Client: A tyrosine sits in a loop of my target, a carbohydrate binding domain-containing protein from Ferrimonas, and my nanobody lies against it.

The target sequence is MPSGWSTSSFNQGGVEYGWSQARKTVSIHIDPQSPNDARWQQRVVVNPNTRYRLSGWIRVQKTTPTIDLLDVGANLSVLESLPELGSFTHTEPMLGSQGWRYRQVTFDTGERTWITIALRLGMYAGQTTGSAWFRSVQLTELE

The starting nanobody is EVQLVESGGGLVQAGGSLRLSCVASGIIVSEHNMAWYRQPPGNERDWVATILAGATLYADSVKGRFTVSRDNAKNTLYLQMNSLEPEDTATYYCWDDLNVIWGQGTLVTVSS

Folding the sequences together gives this model.
Amino acid sequence: MPSGWSTSSFNQGGVEYGWSQARKTVSIHIDPQSPNDARWQQRVVVNPNTRYRLSGWIRVQKTTPTIDLLDVGANLSVLESLPELGSFTHTEPMLGSQGWRYRQVTFDTGERTWITIALRLGMYAGQTTGSAWFRSVQLTELE
Amino acid sequence: EVQLVESGGGLVQAGGSLRLSCVASGIIVSEHNMAWYRQPPGNERDWVATILAGATLYADSVKGRFTVSRDNAKNTLYLQMNSLEPEDTATYYCWDDLNVIWGQGTLVTVSS
């Protein structure tokens, strides 16, 4: 398990979490018979009232949502609600089978001095199946 | 310690209305993505509604009848349920996405 990261899922079971130290790549595999909303997550320190970009590379295979809910799929996200912008704080989700794609989302921290970033397959208990891989995840201060 | 405590359930006639409350401690509800789920007797837990910073989402079966909201001053999440039907009978649970926790639930029984 990579340092500073933990895993969490909506349902127990049916999720395999992987880490390749050599390739610095994390993965989530959700059994097609056991849909889930699963994630790797890490709490990180941020400056308050500061704009950041969360970015990284995502690859997916046979990722299929089980319900028609907006923004379900593989993504990078901030788990806290960030009310100053009033919007979803996640990258454009990836579905199906796609090679490595760059994804990013920008946000403001408000009064927070820490946030929880996530490498996620699923969203807001919206469930999916399939596989996702994540690498080169960065949190970059913009201002 | 994070706790979610649901209340407001009870017996109501079909066509009636009920408002459920979820009082949170150990978190600030305006800073969390939260949801309501329900578990009908003898069945699996079903998603009902989700509240985000800038959006609310609803299951098709409750859209137009149920409204999720929050009162930040009371650190409380609400589910307003209108036009209740017997199939809405369930134990209703509050959920916090960040901590992956449920409340104890509150039972709603809708009679015909």
């Amino acid at each position: 398990m990579p340092s500073g990261w933990s895993t969490s899922s909506f349902n127990q079971g049916g999720v395999e979490y992987g880490w390749s130290q050599a390739r610095k790549t994390v993965s989530i595999h959700i059994d097609p018979q056991s849909p889930n909303d699963a994630r790797w997550q890490q709490r990180v320190v941020v400056n308050p009232n500061t704009r950041y970009r969360l970015s990284g590379w995502i690859r997916v295979q046979k990722t299929t949502p089980t319900i028609d809910l907006l923004d379900v799929g593989a993504n990078l996200s901030v788990l806290e609600s960030l009310p100053e912008l009033g919007s979803f704080t996640h990258t454009e989700p990836m579905l199906g089978s796609q090679g490595w794609r760059y994804r990013q989302v920008t946000f403001d921290t408000g009064e927070r001095t820490w946030i929880t970033i996530a490498l996620r397959l699923g969203m807001y208990a919206g469930q999916t199946t399939g596989s996702a891989w994540f690498r080169s995840v960065q949190l970059t201060e913009l201002e | 310690e994070v706790q979610l405590v649901e209340s407001g359930g009870g017996l109501v006639q079909a066509g009636g209305s009920l408002r459920l409350s979820c009082v949170a401690s150990g978190i600030i509800v305006s800073e969390h993505n939260m949801a309501w789920y329900r578990q009908p007797p003898g069945n699996e837990r079903d998603w009902v509604a989700t509240i985000l910073a800038g959006a609310t989402l609803y299951a098709d079966s409750v859209k137009g009848r149920f409204t999720v909201s929050r009162d930040n001053a009371k650190n409380t999440l609400y589910l307003q349920m209108n036009s209740l039907e017997p199939e809405d009978t369930a134990t209703y649970y509050c959920w916090d996405d960040l901590n992956v926790i449920w409340g104890q639930g509150t039972l709603v029984t809708v009679s015909s």

What does the interface look like?

Consultant: That tyrosine is target Y124, met by binder N33, T50 and L52. The site also offers the rings of F10 and F88, a loop carrying S81, and the positively charged R39, R112 and R120. Numbering is sequential along each chain, not an antibody scheme. All structures and binding effects here are predictions from modelled interfaces, not measurements.

Client: The first step mutates the binder with E31->A/G54->T. How does it fare?

Consultant: It ranks far lower, with no reliable placement on the target. Binder E31, in CDR1, forms a salt bridge with target R112, which alanine cannot do. Binder G54, in CDR2, grazes target G86 and S87, where a branched threonine may fit poorly. Either mutation could be responsible.

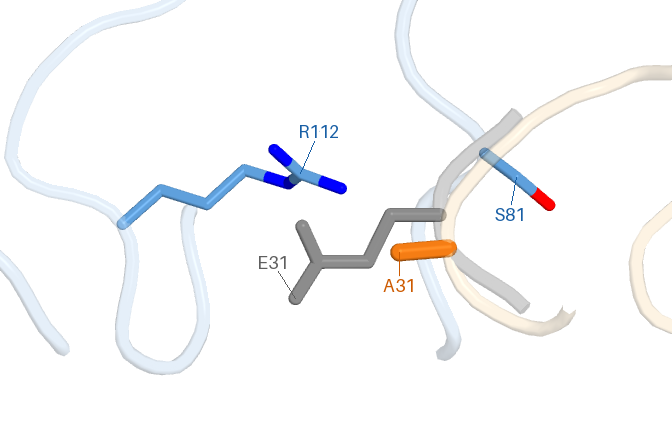
E31->A near target S81 and R112, with the old side chain gray, the new one orange and target residues blue. Throughout, dashed lines are the polar contacts of just the one model drawn; the discussion ignores those that don't recur across predictions.

Client: What about G54->R alone?

Consultant: The ranking is about level, so the start remains the best design so far. The arginine hydrogen-bonds to the backbone of target P83 and rests against G86. The position evidently accepts a long side chain, but the added contacts bring no predicted gain.

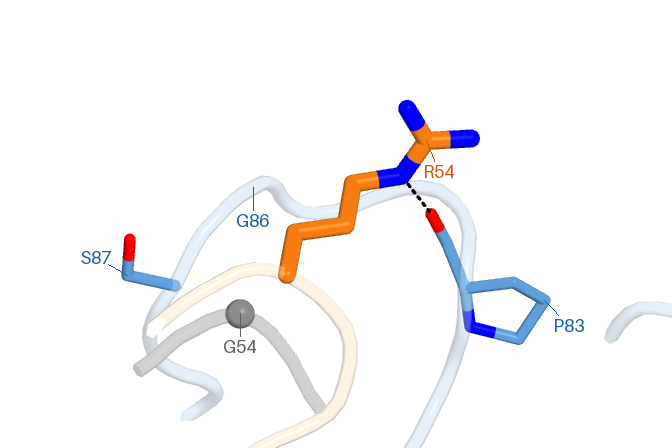
G54->R with target P83, G86 and S87.

Client: And W95->S, in CDR3?

Consultant: That ranks much lower, and the complex is no longer modelled convincingly. Binder W95 lies against target F10. A small, polar serine probably leaves that hydrophobic ring without enough cover.

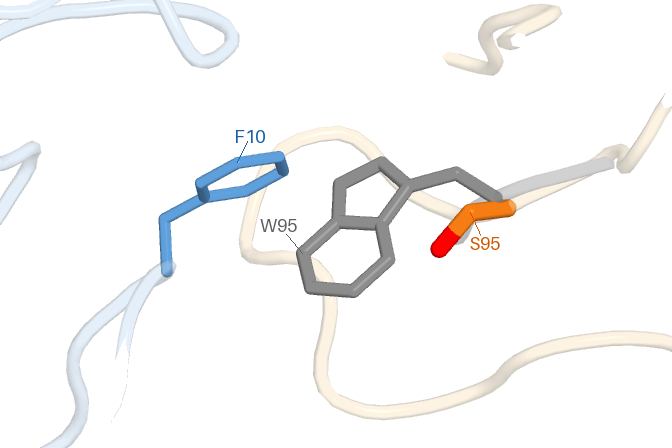
W95->S laid onto the earlier design's pose, beside target F10.

Client: What happens with D97->A/L98->I, further along CDR3?

Consultant: It falls far lower, without a dependable binding geometry. Binder D97 forms salt bridges with target R39 and R120, while binder L98 nestles against target L79, E80 and T116. Alanine removes the charge, and isoleucine moves the branch closer to the backbone. The charge is the likelier loss, though the pair cannot establish that.

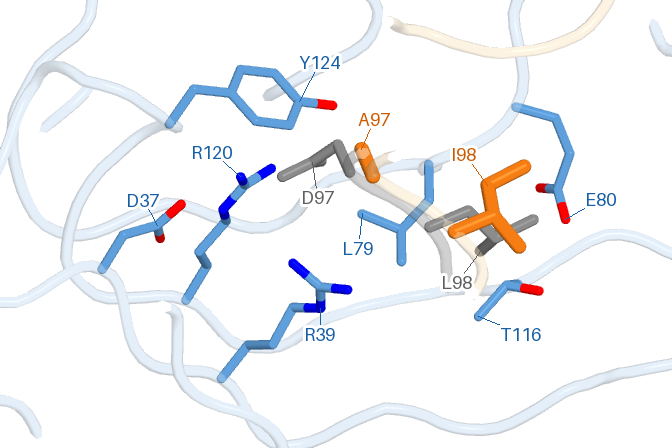
D97->A/L98->I near target R39, R120, L79 and E80.

Client: How does S30->D/E31->Y compare in CDR1?

Consultant: There is no real change in rank, and neither is kept. Binder position 30 only skims target S81 either way. Y31 retains the backbone hydrogen bond with S81 and leans on target R112 without a salt bridge, while binder L52 loses target F88. So that bridge is dispensable here, perhaps because a ring against the arginine partly compensates.

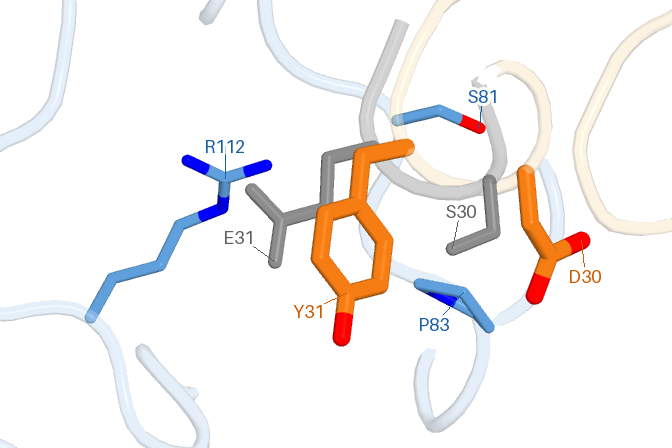
S30->D/E31->Y with target S81, P83 and R112.

Client: Suppose the step is S30->G/N33->R.

Consultant: Then the design ranks far lower and finds no trustworthy fit. Binder N33 hydrogen-bonds to target S81 and touches Y124. Arginine plausibly crowds that spot and brings positive charge toward an arginine-rich surface, although glycine at 30 could also loosen CDR1.

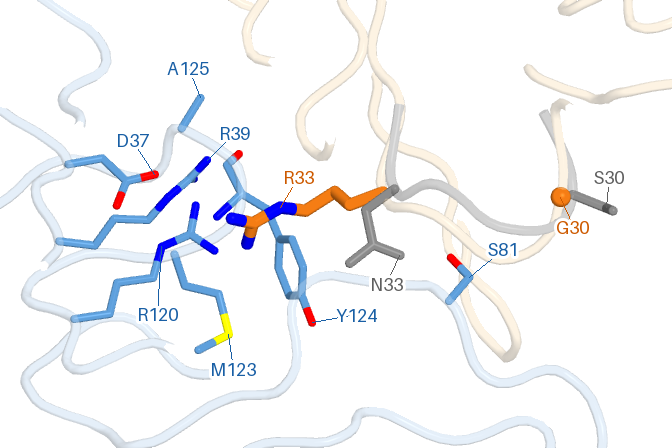
S30->G/N33->R laid onto the earlier design's pose, near target S81, R120 and Y124.

Client: What does V29->L/E31->D do?

Consultant: It ranks higher and becomes the best design so far, so both mutations carry forward. Binder position 29 has no persistent target contact before or after. The shorter D31 keeps the backbone bond with target S81 and the salt bridge with R112, while shedding the other R112 contacts. The contacts don't explain the gain, and neither mutation can claim it alone.

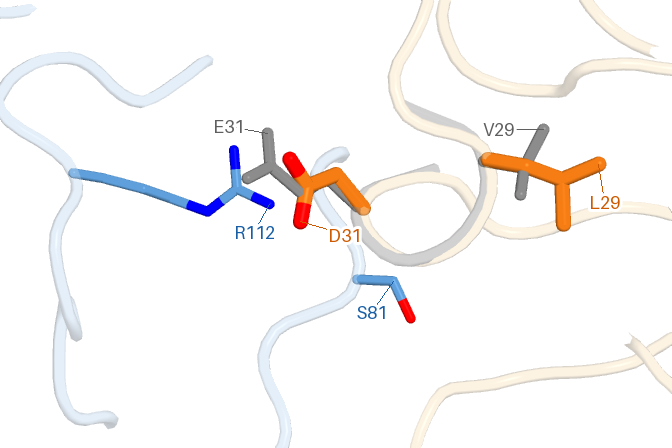
V29->L/E31->D with target S81 and R112.

Client: From there, what about D31->E/D97->Y?

Consultant: Far lower, with no credible docked arrangement. Binder E31 already reaches target R112 in the starting design, so suspicion falls on Y97. It puts a bulky neutral ring where the aspartate pairs with target R39 and R120.

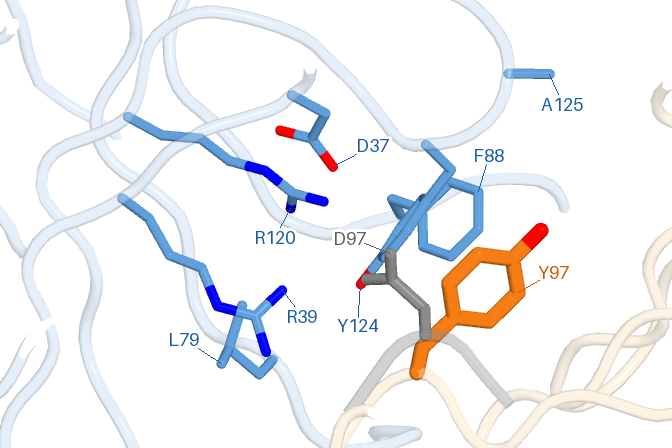
D97->Y among target D37, R39, R120 and Y124.

Client: And D97->E/V100->I, both in CDR3?

Consultant: This pair ranks lower. Binder E97 keeps the salt bridge with target R120, loses the one with R39 and touches Y124. Binder I100 presses on target S8, S9 and R39, which valine only brushes. Elsewhere, binder A53 gains a backbone bond to target G86, and binder Y37 loses its bond to the backbone of target A125. The longer side chains may shift the fit unfavorably.

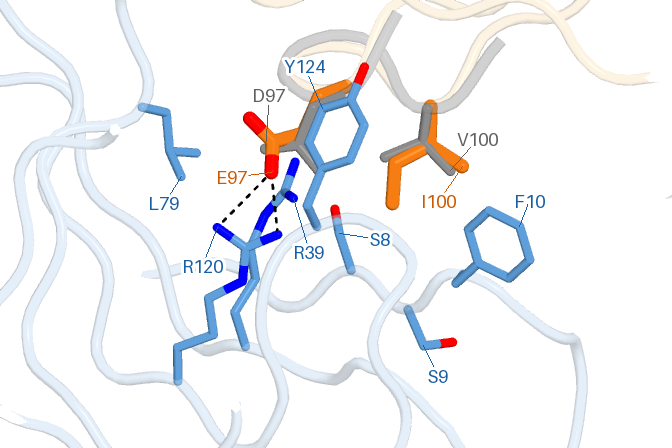
D97->E/V100->I near target S8, S9, R39 and R120.

Client: Where does S30->E/D31->N land?

Consultant: Lower than the best design so far. Binder N31 preserves the backbone bond with target S81 but has no charge to pair with R112, and binder E30 remains at the fringe of S81. Losing the bridge with nothing in its place is a reasonable explanation.

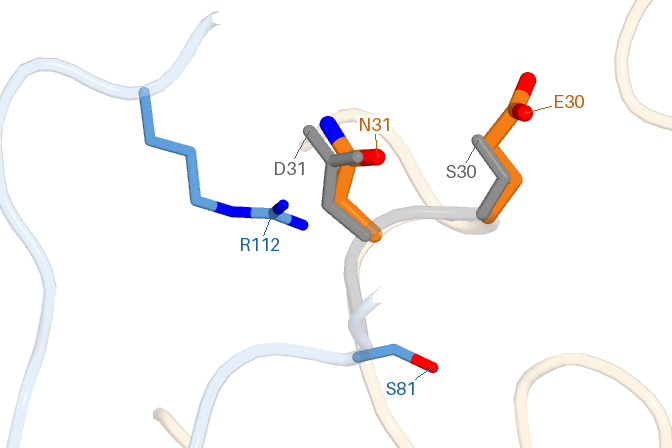
S30->E/D31->N with target S81 and R112.

Client: What about A53->P in CDR2?

Consultant: The proline variant ranks lower. Both residues sit against target S81, and binder W95 gains target A125, but binder L52 comes away from target F88. Proline restricts the backbone and has no amide hydrogen to donate, so it may bend CDR2 into a less suitable shape.

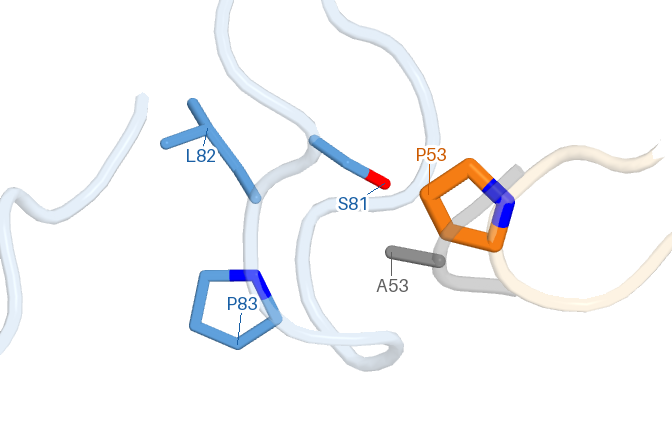
A53->P beside target S81, L82 and P83.

Client: How does D31->H/V100->Y do?

Consultant: It ranks lower as well. Binder H31 exchanges the salt bridge with target R112 for hydrogen bonding and side-chain contact. Binder Y100 spreads over target S8, S9, F10 and R39 and hydrogen-bonds to D37 and R39, while binder L57 gains target L70. These additions may not repay the lost charge pair, or the tyrosine may carry its own cost.

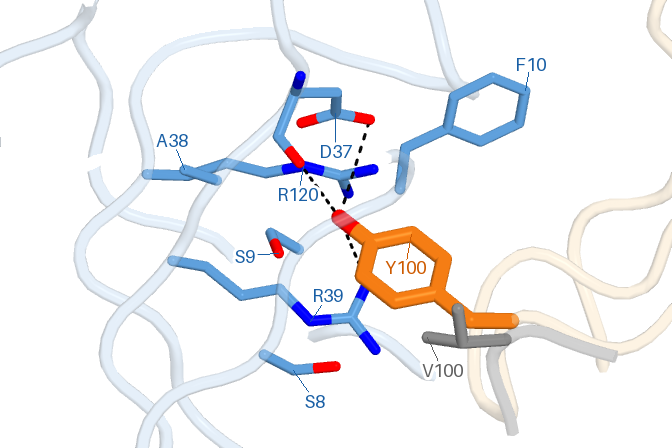
V100->Y against target S8, S9, F10, D37 and R39.

Client: And W95->L?

Consultant: Leucine ranks higher, giving a new best design so far. It still covers target F10 and also reaches A125. Binder Y37 leaves F10 and gains a hydrogen bond to the backbone of target G126, binder V100 settles on F10, and binder D97 bonds to the backbone of target Y124 while losing its R39 salt bridge. Given the serine result, the position seems to need a hydrophobic group, and one smaller than tryptophan may let the target loop come closer.

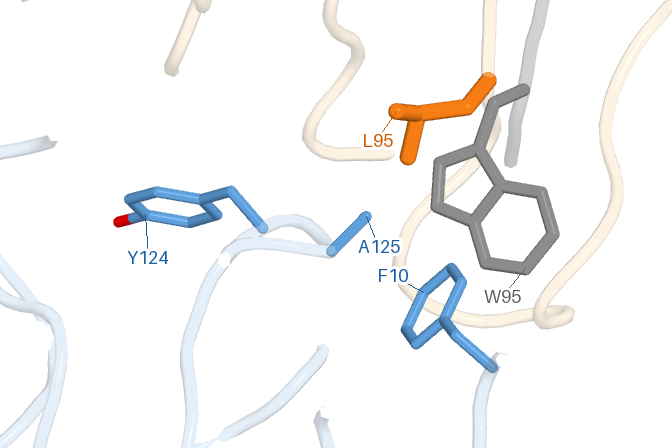
W95->L with target F10, Y124 and A125.

Client: With L95 in place, what comes of L57->I/D96->E?

Consultant: The design drops far lower, and its placement becomes uncertain. Binder L57, in CDR2, now rests on target F88, while binder D96, in CDR3, hardly meets target F10. Altered branching could spoil the first contact, or the longer acid could disturb CDR3. Even conservative mutations can be costly together.

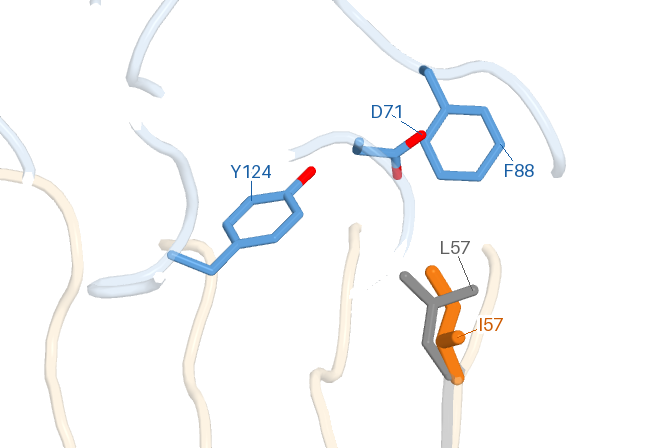
L57->I laid onto the earlier design's pose, near target D71, F88 and Y124.

Client: What about N33->D/L98->F?

Consultant: That also ranks far lower, with no well-defined complex. Binder N33 hydrogen-bonds to target S81 and lies against Y124, and aspartate would put a charge there while removing a hydrogen-bond donor. Phenylalanine may be too large where binder L98 meets target L79. The two effects cannot be separated.

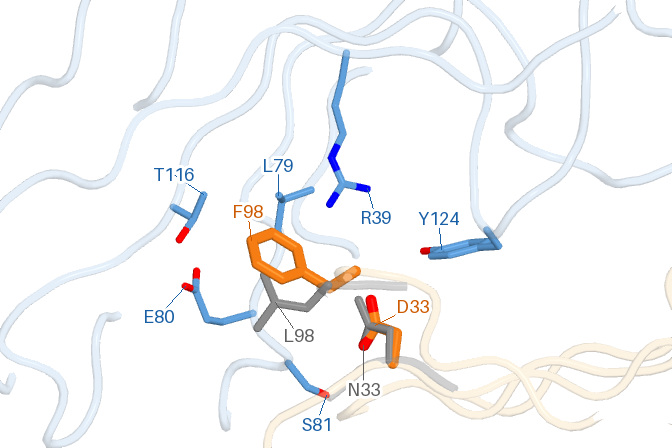
N33->D/L98->F laid onto the earlier design's pose, near target L79, S81 and Y124.

Client: How about H32->S/T50->I?

Consultant: It ranks higher, and both mutations join the best design so far. Binder position 32, in CDR1, stays marginal to target S81. In CDR2, I50 keeps the threonine's contact with target Y124 and adds L69. Binder W47 gains contact with target D68 and a bond to its backbone, and binder D60 no longer sits near that like charge. Binder Y37 loses its bond to target A125, and binder W102 leaves target F10. Better hydrophobic filling at 50 is a plausible cause, though S32 may contribute.

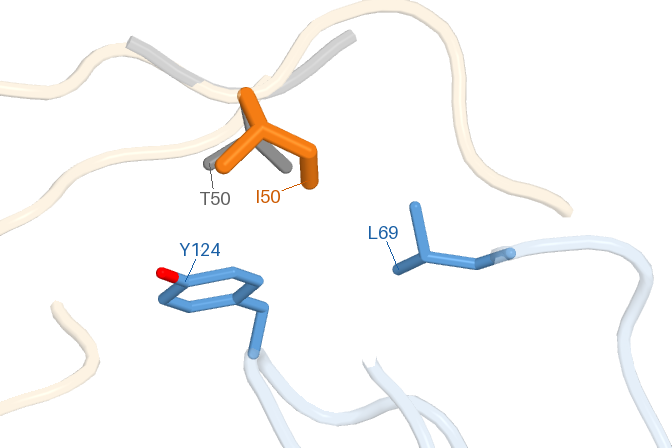
T50->I with target L69 and Y124.

Client: And L52->I, also in CDR2?

Consultant: The rank is essentially unchanged, so leucine stays. Both side chains touch target F88 and Y124, suggesting that this aromatic patch accepts either branching pattern.

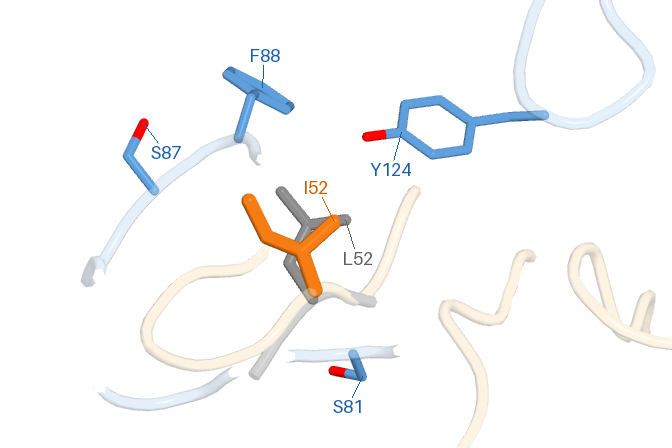
L52->I near target F88 and Y124.

Client: What does L95->Y/D97->H give?

Consultant: A much lower rank. Binder Y95 retains target F10 but loses Y124 and A125. Binder H97 loses the salt bridge with target R120 and the bond to the Y124 backbone. Binder Y37 shifts from target I67, Y124 and A125 back to F10, and new hydrogen bonds from binder N33 to target L79 and Y124 do not compensate. Both the bulky ring and the missing charge are plausible causes.

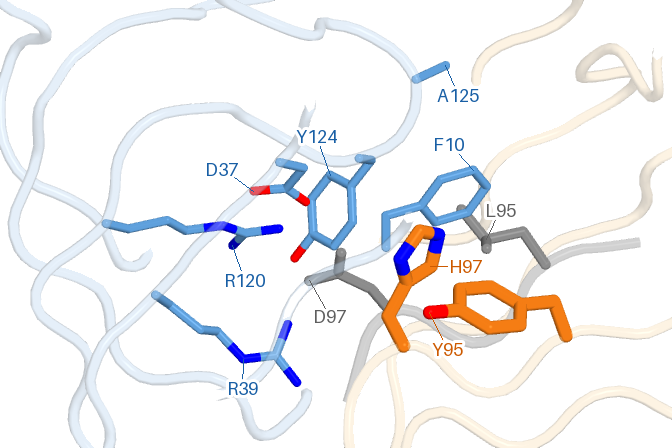
L95->Y/D97->H with target F10, R120, Y124 and A125.

Client: Which design is best overall?

Consultant: The one carrying V29->L/E31->D/H32->S/T50->I/W95->L. It ranks far higher than the start and its interface is modelled with confidence, though real binding remains unknown.

Its sequence is EVQLVESGGGLVQAGGSLRLSCVASGIILSDSNMAWYRQPPGNERDWVAIILAGATLYADSVKGRFTVSRDNAKNTLYLQMNSLEPEDTATYYCLDDLNVIWGQGTLVTVSS

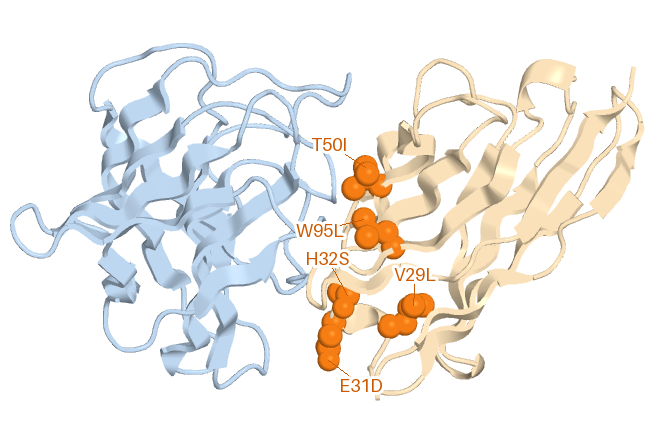
The whole final complex, with the target pale blue, the binder pale orange and side chains that differ from the start as orange spheres.

Client: So what does this target want from a binder?

Consultant: The predictions favor medium-sized hydrophobic side chains around its aromatic residues: leucine at binder 95 against target F10, Y124 and A125, isoleucine at 50 between target L69 and Y124, and leucine or isoleucine at 52 against target F88 and Y124. Framework Y37 and W47 extend this surface and hydrogen-bond to the target backbone.

They also favor aspartate at binder 97, facing target R120, and at 31, facing target R112, although 31 appears more tolerant. Binder N33 against target S81, L57 against F88 and L98 against L79 are worth keeping, with the caveat that each is only changed alongside another mutation.

The predictions argue against serine at binder 95, proline at 53 and, on the evidence of paired mutations, removing the acid at 97 or putting a charge at 33. Enlarging binder 54 or 100 adds contacts, but none of those designs is predicted to bind better.